Researcher: The target is a SnoaL-like domain-containing protein from Neptunomonas: MMEAIHPNLSLLKNLNLQDLDACKSFVADDFVWHYFNRHLPELQGDYLGLDGLKSFFAKLGERSGSSFRVNVIDSRTAGDELVVTQVCNCMNFEGSSMEFDAVVVWRIVNGQITEAWDIPAVNTIRSIGKS

The starting binder is a nanobody: QVQLQESGGGLVQAGGSLRLSCAASGSDFRFHEMGWYRQAPGKEREFVATIISERRIKYADSVKGRFTISRDNAKNTVYLQMNSLKPEDTAVYYCAVDRGFKIVPTEEDYYWGQGTQVTVSS

In silico complex, binder last:
């Protein structure tokens, strides 16, 4: 018998960063995205709502030629509201193709994503080729 | 229009080797998950291997140590080097490329090739 997947883990499978409007039904109106990257201080800070998140990815797109991709490589719950994801990020950046790890913590309350903390592991940044 | 073109299949004796290639066109898949699945007659399609980057590779247990997946991003191409082939490796091998829209993709989120036949005789 397979154990049931926690509903909050299943919710993240619907998250489409290329079509955030499709995610409106499960992202809270007062959602906040927190970004922490000392190597990109102009992107650090809080982004409010889906519009804020769109603005964040637009800024990242300007820096990456719209090449940024996120792949969740592990996820687990912490209590009833938090999901911790280990992610692999890839993008073209300043003439190189780069990859780096990050941890993203998601707060999910009553089937709605209310907050996220995106914390790149900047010590893992590596070039994987030229752009 | 995205297209996936597999090549390199064929007939080989047990213990032999083949190298499959899948050239993708119609989009830049440099950071997308790419991989190989296979389907033997009368069985469901099964996972073989996937690659995001050299540090992010997965293999099915049945092929670990015998198969090696790699990619060449300049050619938008994924490869499967298959060594020590066994009759049970006989299947149609499908190239798969993640569309890249979701952070946790499923097989419904892949583009699929037409498949290439691999036949391993005893």
């Amino acid at each position: 018998m397979m154990e049931a997947i926690h509903p909050n883990l299943s919710l993240l499978k619907n998250l489409n960063l290329q079509d955030l409007d499709a995610c409106k039904s499960f992202v809270a109106d007062d959602f906040v995205w927190h970004y922490f990257n000392r190597h990109l201080p102009e992107l650090q800070g809080d982004y409010l709502g889906l519009d804020g998140l769109k603005s964040f990815f637009a800024k990242l797109g300007e820096r990456s030629g719209s090449s940024f991709r996120v792949n969740v490589i592990d996820s687990r719950t912490a209590g009833d509201e938090l999901v911790v994801t280990q992610v692999c990020n890839c993008m073209n950046f300043e003439g190189s193709s780069m990859e780096f790890d990050a941890v993203v913590v998601w707060r999910i309350v009553n089937g709605q994503i209310t907050e996220a903390w995106d914390i790149p592991a900047v010590n893992t940044i590596r070039s994987i080729g030229k752009s | 229009q995205v297209q996936l073109q597999e090549s390199g299949g064929g007939l080989v004796q047990a213990g032999g080797s083949l190298r499959l290639s899948c050239a993708a066109s119609g989009s830049d898949f440099r950071f997308h998950e790419m991989g190989w699945y296979r389907q033997a007659p009368g069985k469901e399609r099964e996972f073989v291997a996937t690659i995001i980057s050299e540090r992010r590779i997965k293999y099915a247990d049945s092929v670990k140590g015998r198969f090696t997946i790699s990619r060449d991003n300049a050619k938008n191409t994924v490869y499967l080097q298959m060594n020590s082939l066994k009759p049970e490796d006989t299947a149609v091998y499908y190239c798969a490329v993640d569309r890249g829209f979701k952070i946790v993709p499923t097989e419904e989120d892949y583009y699929w090739g037409q498949g290439t036949q691999v036949t391993v005789s005893s």

How does it sit?

Modeller: All structures and binding effects here come from computation, not measurement. Numbering runs sequentially along each chain, without an antibody scheme. In the binder's CDR1, F31 lies across the target's strands around R69 and C90. CDR2 meets the target's acidic E99 and D101. In CDR3, F101 and I103 form backbone hydrogen bonds with the target, and I103 nestles among target L15, L17, V70, V72 and W106.

Researcher: The first trial changes binder R30, which hydrogen-bonds to target N92, S97 and the K130 backbone. Is predicted binding worse or better with R30->A?

Modeller: Neither; about unchanged. Alanine makes no lasting contact, while binder R55 gains one with target E99. The lost hydrogen bonds apparently contribute little. The starting design remains the running best.

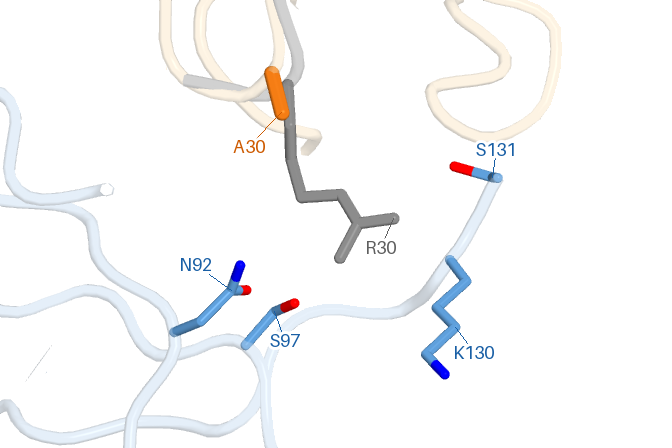
R30->A near target N92, S97, K130 and S131, with the old side chain gray, the new one orange and target residues blue. Each close-up shows one of several predicted models, with close polar atoms joined by dashes; the discussion ignores those that don't recur across predictions.

Researcher: Binder R56 rests against target I73 and C88 and forms a salt bridge with D101. Would R56->Y make the binder better?

Modeller: Probably, yes. Tyrosine keeps the I73 and C88 contacts, adds E99 and hydrogen-bonds to D101. Its ring may cover these strands well in this setting while still offering a polar group. Y56 joins the running best.

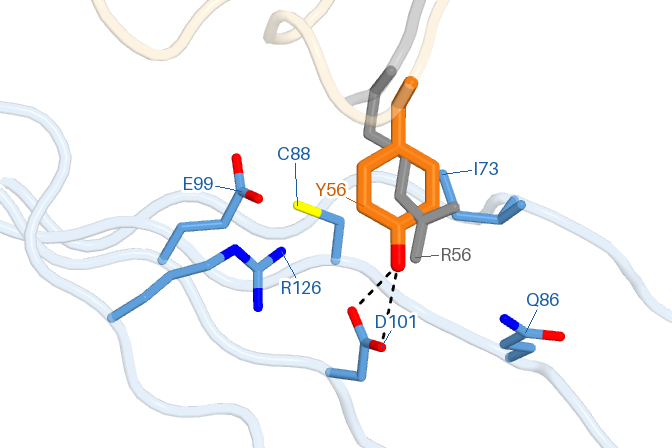
R56->Y among target I73, C88, E99 and D101.

Researcher: In that design, binder R30 hydrogen-bonds to target S97. What is the expected outcome of R30->S?

Modeller: Probably unchanged binding. Serine, like alanine, finds no stable partner, which again suggests that the arginine is dispensable. The substitution is not kept.

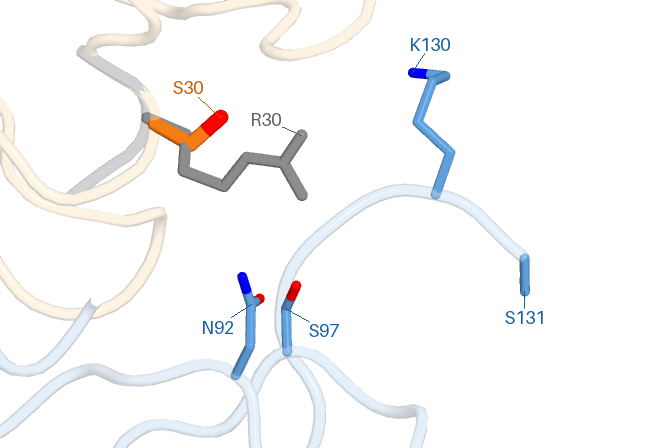
R30->S near target N92, S97 and K130.

Researcher: Binder H32 hydrogen-bonds to target R69, and I52 leans on target N71. Binder K58 grazes target I73, as G100 does target Q18 and R69. Is predicted binding worse or better with H32->V, I52->R, K58->E and G100->K together?

Modeller: Far worse, and they are dropped. The binder has no reliable placement, so there are no new contacts to interpret, and no single substitution can be blamed.

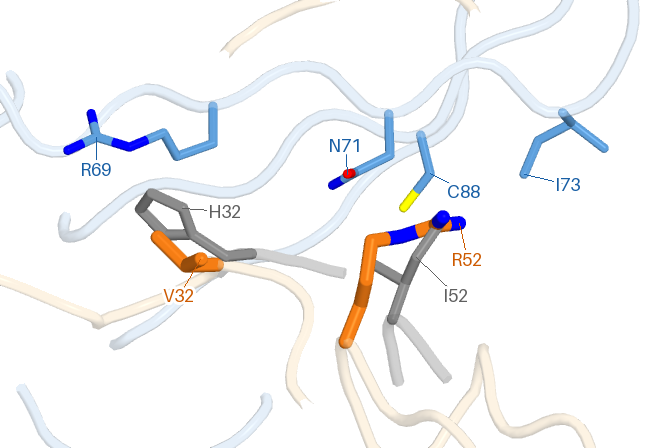
I52->R and H32->V beside target R69, N71, I73 and C88.

Researcher: Binder T106, in CDR3, just brushes K13 on a target helix. Would T106->D make the binder better?

Modeller: Probably not; it looks unchanged. Aspartate forms a salt bridge with K13, while binder Y56 loses contact with target E99. The charge pair may only just repay the cost of shedding water. T106 stays.

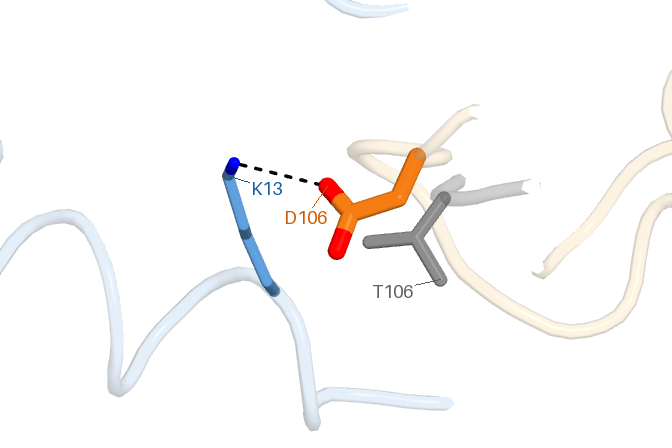
T106->D beside target K13.

Researcher: Binder F101 lies against target Q18 and pairs backbone to backbone with L17. What is the expected outcome of F101->Y?

Modeller: Probably unchanged binding. Tyrosine preserves both interactions with this target loop, and its hydroxyl seems to add nothing. The running best keeps F101.

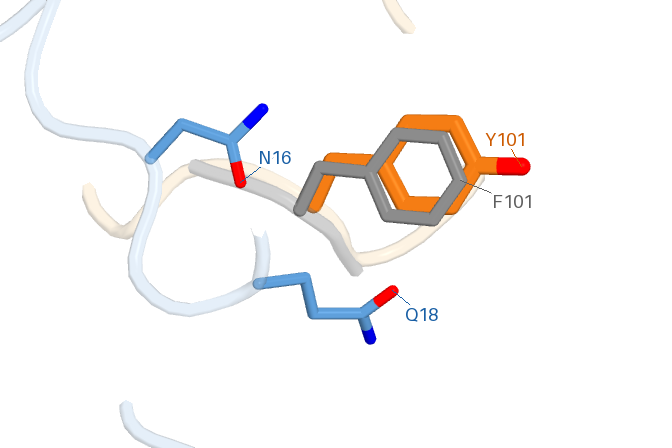
F101->Y near target N16 and Q18.

Researcher: The next trial combines F31->Q, R55->Y, F101->L and I103->V. Binder F31 covers the target patch around C90, and R55 pairs with target D101 while touching the like-charged R126. Binder F101 meets target L17 and Q18, and I103 sits in the hydrophobic cluster around target W106. Is predicted binding worse or better?

Modeller: Far worse, with no trustworthy bound arrangement, so nothing is kept. Trimming several hydrophobic contacts at once may be responsible, but their effects cannot be separated.

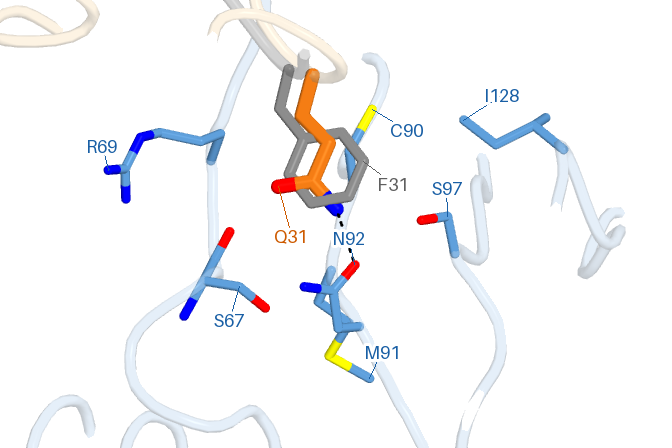
F31->Q among target S67, R69, C90, M91, N92 and S97.

Researcher: Binder F31 touches target S67, R69, C90, M91, N92 and S97, and its backbone hydrogen-bonds to N71. Would F31->M alone make the binder better?

Modeller: Probably not; it looks worse. Methionine retains only C90 and M91, and the backbone bond disappears. Being hydrophobic seems insufficient here: a flat ring likely covers this patch better than a flexible chain. F31 stays.

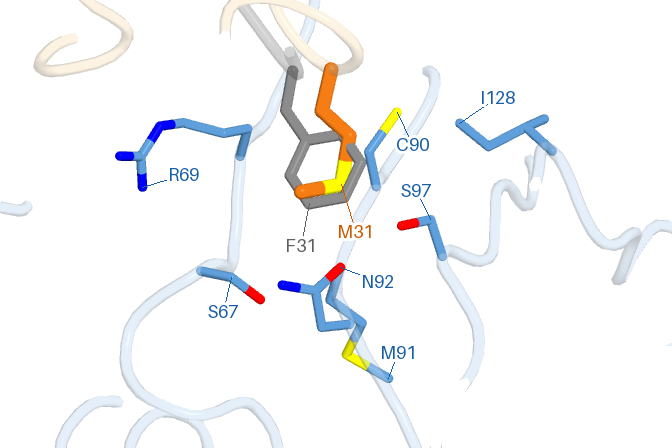
F31->M among target S67, R69, C90, M91, N92 and S97.

Researcher: Alongside binder F31 on that patch, S53 hydrogen-bonds to target E99, while K58 skims target I73 and G100 skims target Q18 and R69. What is the expected outcome of F31->Q, S53->D, K58->N and G100->A?

Modeller: Probably greatly diminished binding, and the set is discarded. No dependable complex emerges. Losing the ring and placing an acid beside target E99 are plausible causes, though neither is isolated.

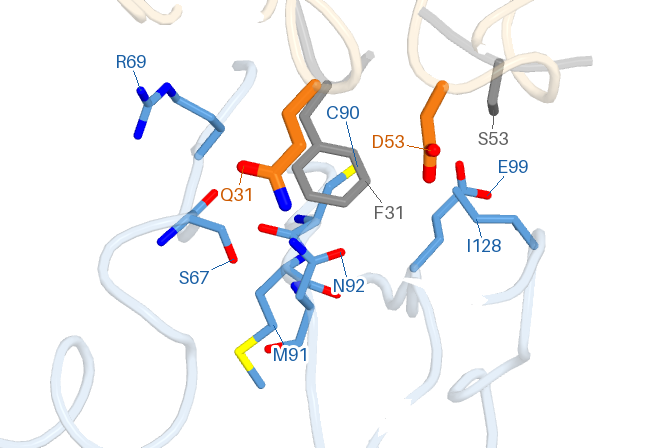
F31->Q and S53->D, laid onto the earlier design's pose, near target R69, C90, M91, N92 and E99.

Researcher: Binder G100 has only that glancing contact with target Q18 and R69. Is predicted binding worse or better with G100->R?

Modeller: Worse, so glycine stays. Arginine merely grazes target N16 and R69. Binder F31 and F101 gain contacts with target I128 and R69, respectively, but binder Y56, K102 and I103 lose theirs with target E99, N16 and V70. A side chain here may disturb how CDR3 settles.

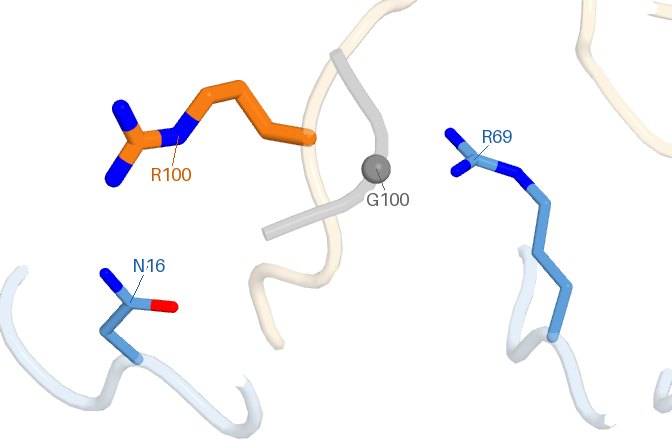
G100->R near target N16 and R69.

Researcher: Binder V104 touches target K13 and V72, while binder F31, G100 and F101 sit as before. Would F31->W, G100->E, F101->Y and V104->P make the binder better?

Modeller: Probably not; it looks far worse, and none is retained. The binder's position becomes uncertain. F101->Y is neutral alone, so suspicion falls on the others or the combination. Replacing glycine and introducing proline could both restrict the CDR3 backbone.

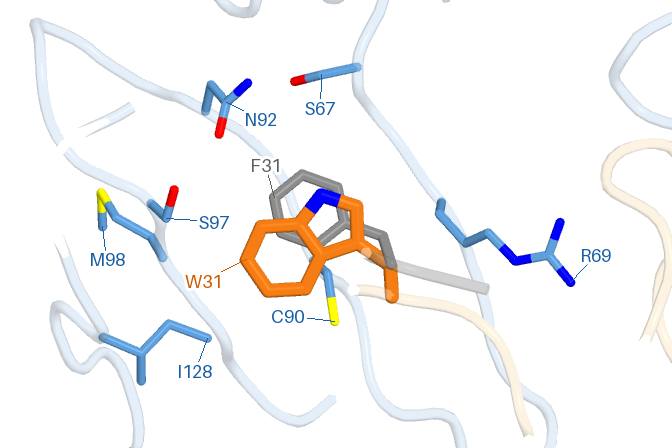
F31->W near target S67, R69, C90, N92 and S97.

Researcher: Binder I52 meets target N71, S53 bonds to target E99, and G100 skims target Q18 and R69. Binder I103 occupies its hydrophobic cluster, with backbone bonds to target L15 and V72. What is the expected outcome of I52->A, S53->R, G100->D and I103->L?

Modeller: Probably much diminished binding, so the running best stands. Without a credible bound structure, contacts cannot explain the loss. Changing CDR2 and CDR3 together may unsettle both.

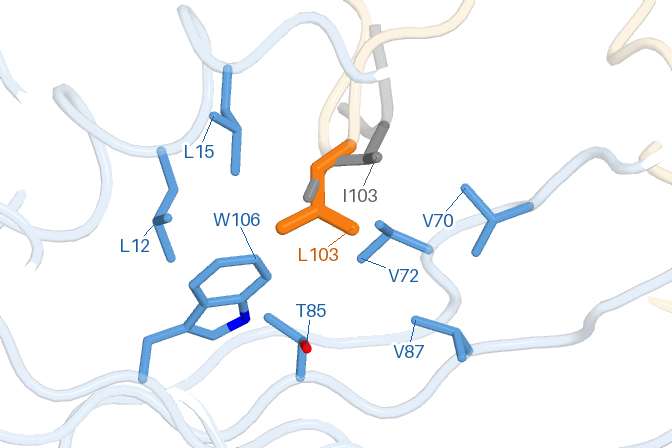
I103->L among target L12, L15, V70, V72 and W106.

Researcher: Binder E33, in CDR1, scarcely reaches target N71. Is predicted binding worse or better with E33->R?

Modeller: Better, and R33 enters the running best. Arginine hydrogen-bonds to the backbone of target V72. Binder F31 gains target I128, although binder I103 loses target V70 and V104 loses target V72. The likely advantage is that arginine can reach the strand and donate a hydrogen bond to its backbone, which glutamate's charged side chain cannot do.

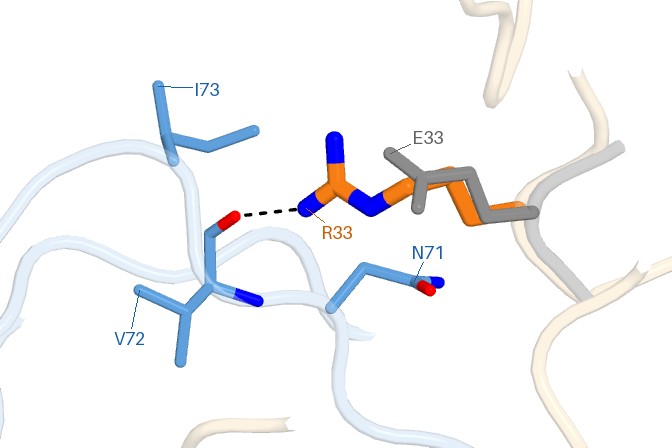
E33->R beside target N71, V72 and I73.

Researcher: Binder H32 rests against target R69 and hydrogen-bonds to it. Would H32->N make the binder better?

Modeller: Probably not; it looks unchanged. Asparagine only brushes R69 and N71, but binder F101 now contacts target R69, perhaps compensating. The substitution is not adopted from this trial.

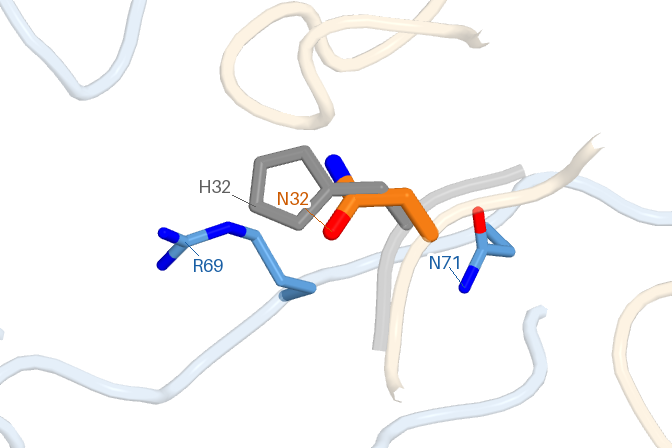
H32->N beside target R69 and N71.

Researcher: Binder D28, in CDR1, has no persistent contact with the target. What is the expected outcome of D28->N?

Modeller: Probably unchanged binding. Asparagine makes none either, so this charge seems to matter little to the interface. D28 stays.

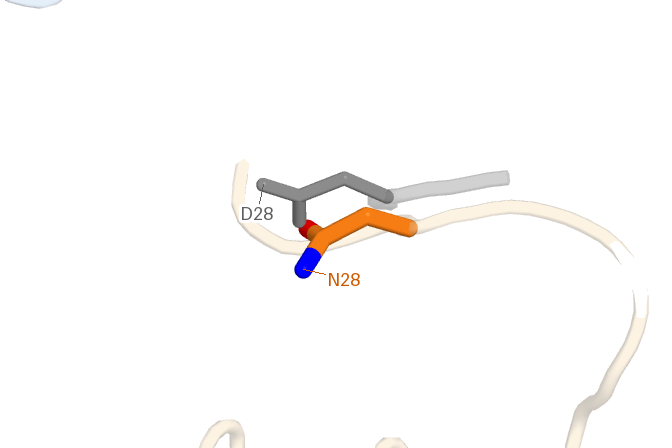
D28->N, with no target residue close enough to be drawn.

Researcher: Binder H32 still meets target R69, and Y56 touches target I73 and C88 and bonds to D101. In CDR3, binder R99 and E108 lack stable target partners. Is predicted binding worse or better with H32->N, Y56->R, R99->G and E108->D?

Modeller: Better, and all are carried forward. Binder N32 lies against target R69, G99 grazes it, R56 restores the salt bridge with target D101, and D108 remains unengaged. Binder R33 and I52 gain contacts with target N71 and C88, respectively, and binder G100 now pairs its backbone with that of target V70.

Glycine at 99 may let CDR3 settle against that strand, but no substitution can take sole credit. Nor does this show that arginine alone beats tyrosine at 56.

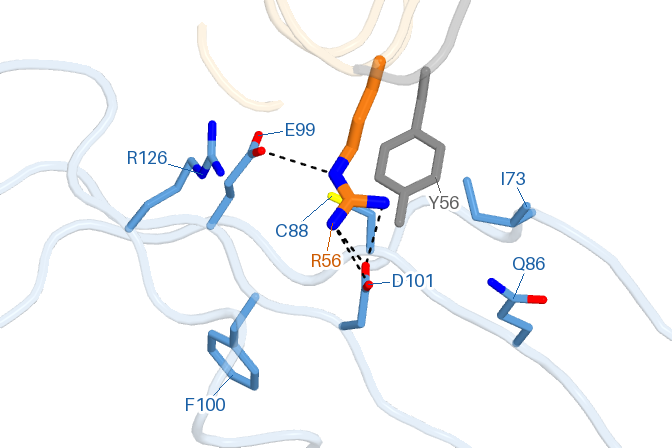
Y56->R among target I73, C88, E99 and D101.

Researcher: Binder F31 now covers its patch out to target I128, and F101 meets target L17, Q18 and R69. Binder I103 touches target L15, L17 and W106, with a backbone bond to L15, and P105 rests on target V72. Would F31->W, F101->L, I103->L and P105->Y make the binder better?

Modeller: Probably not; it looks far worse, and the set is dropped. Binder W31 loses target I128, L101 loses target R69, and K102 loses target L15. Binder L103 gains target V70 but gives up its backbone bond, while Y105 still touches target V72. Poorer shape matching is possible, but most contacts survive, so they do not fully explain so large a fall.

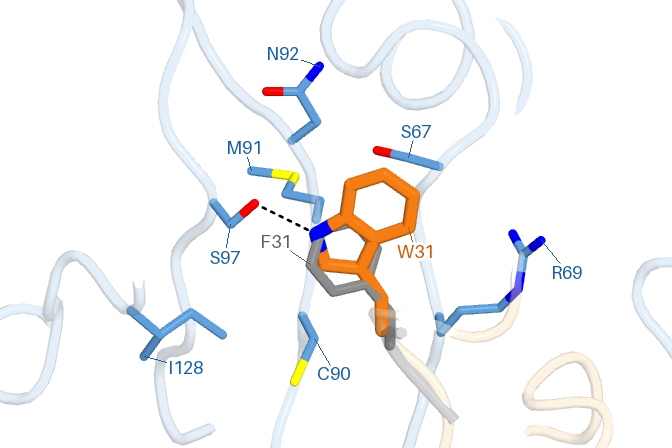
F31->W among target R69, C90, M91, N92, S97 and I128.

Researcher: Which design is best overall?

Modeller: The one carrying H32->N, E33->R, R99->G and E108->D, with position 56 back to arginine. It is predicted to bind far better than the start, through a confidently modelled interface: QVQLQESGGGLVQAGGSLRLSCAASGSDFRFNRMGWYRQAPGKEREFVATIISERRIKYADSVKGRFTISRDNAKNTVYLQMNSLKPEDTAVYYCAVDGGFKIVPTEDDYYWGQGTQVTVSS

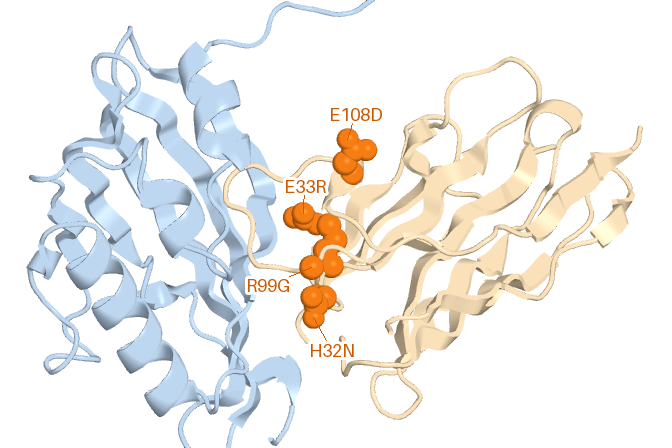
The whole final complex, with the target pale blue, the binder pale orange and side chains that differ from the start as orange spheres.

Researcher: What does this target want from a binder?

Modeller: The predictions favor phenylalanine at binder position 31, spread over the target's strands, and arginine at 33, reaching the backbone of target V72. In CDR2, they favor keeping I52 against target N71 and C88, with hydrogen-bond donors or positive charges at 53, 55 and 56 facing target E99 and D101. Tyrosine and arginine both serve at 56, in different settings.

In CDR3, the favored design has glycines at 99 and 100, an aromatic ring at 101 and isoleucine at 103 against target L15, L17 and W106. This stretch forms backbone bonds to target V70, L17 and L15, although the side chains at 99 and 103 are never varied alone.

Single substitutions at binder positions 28, 30, 32 and 106 make little predicted difference, even when they add or remove a polar bond. The predictions argue against giving up the F31 ring, putting a bulky side chain at 100, or replacing several of the hydrophobic contact residues at once.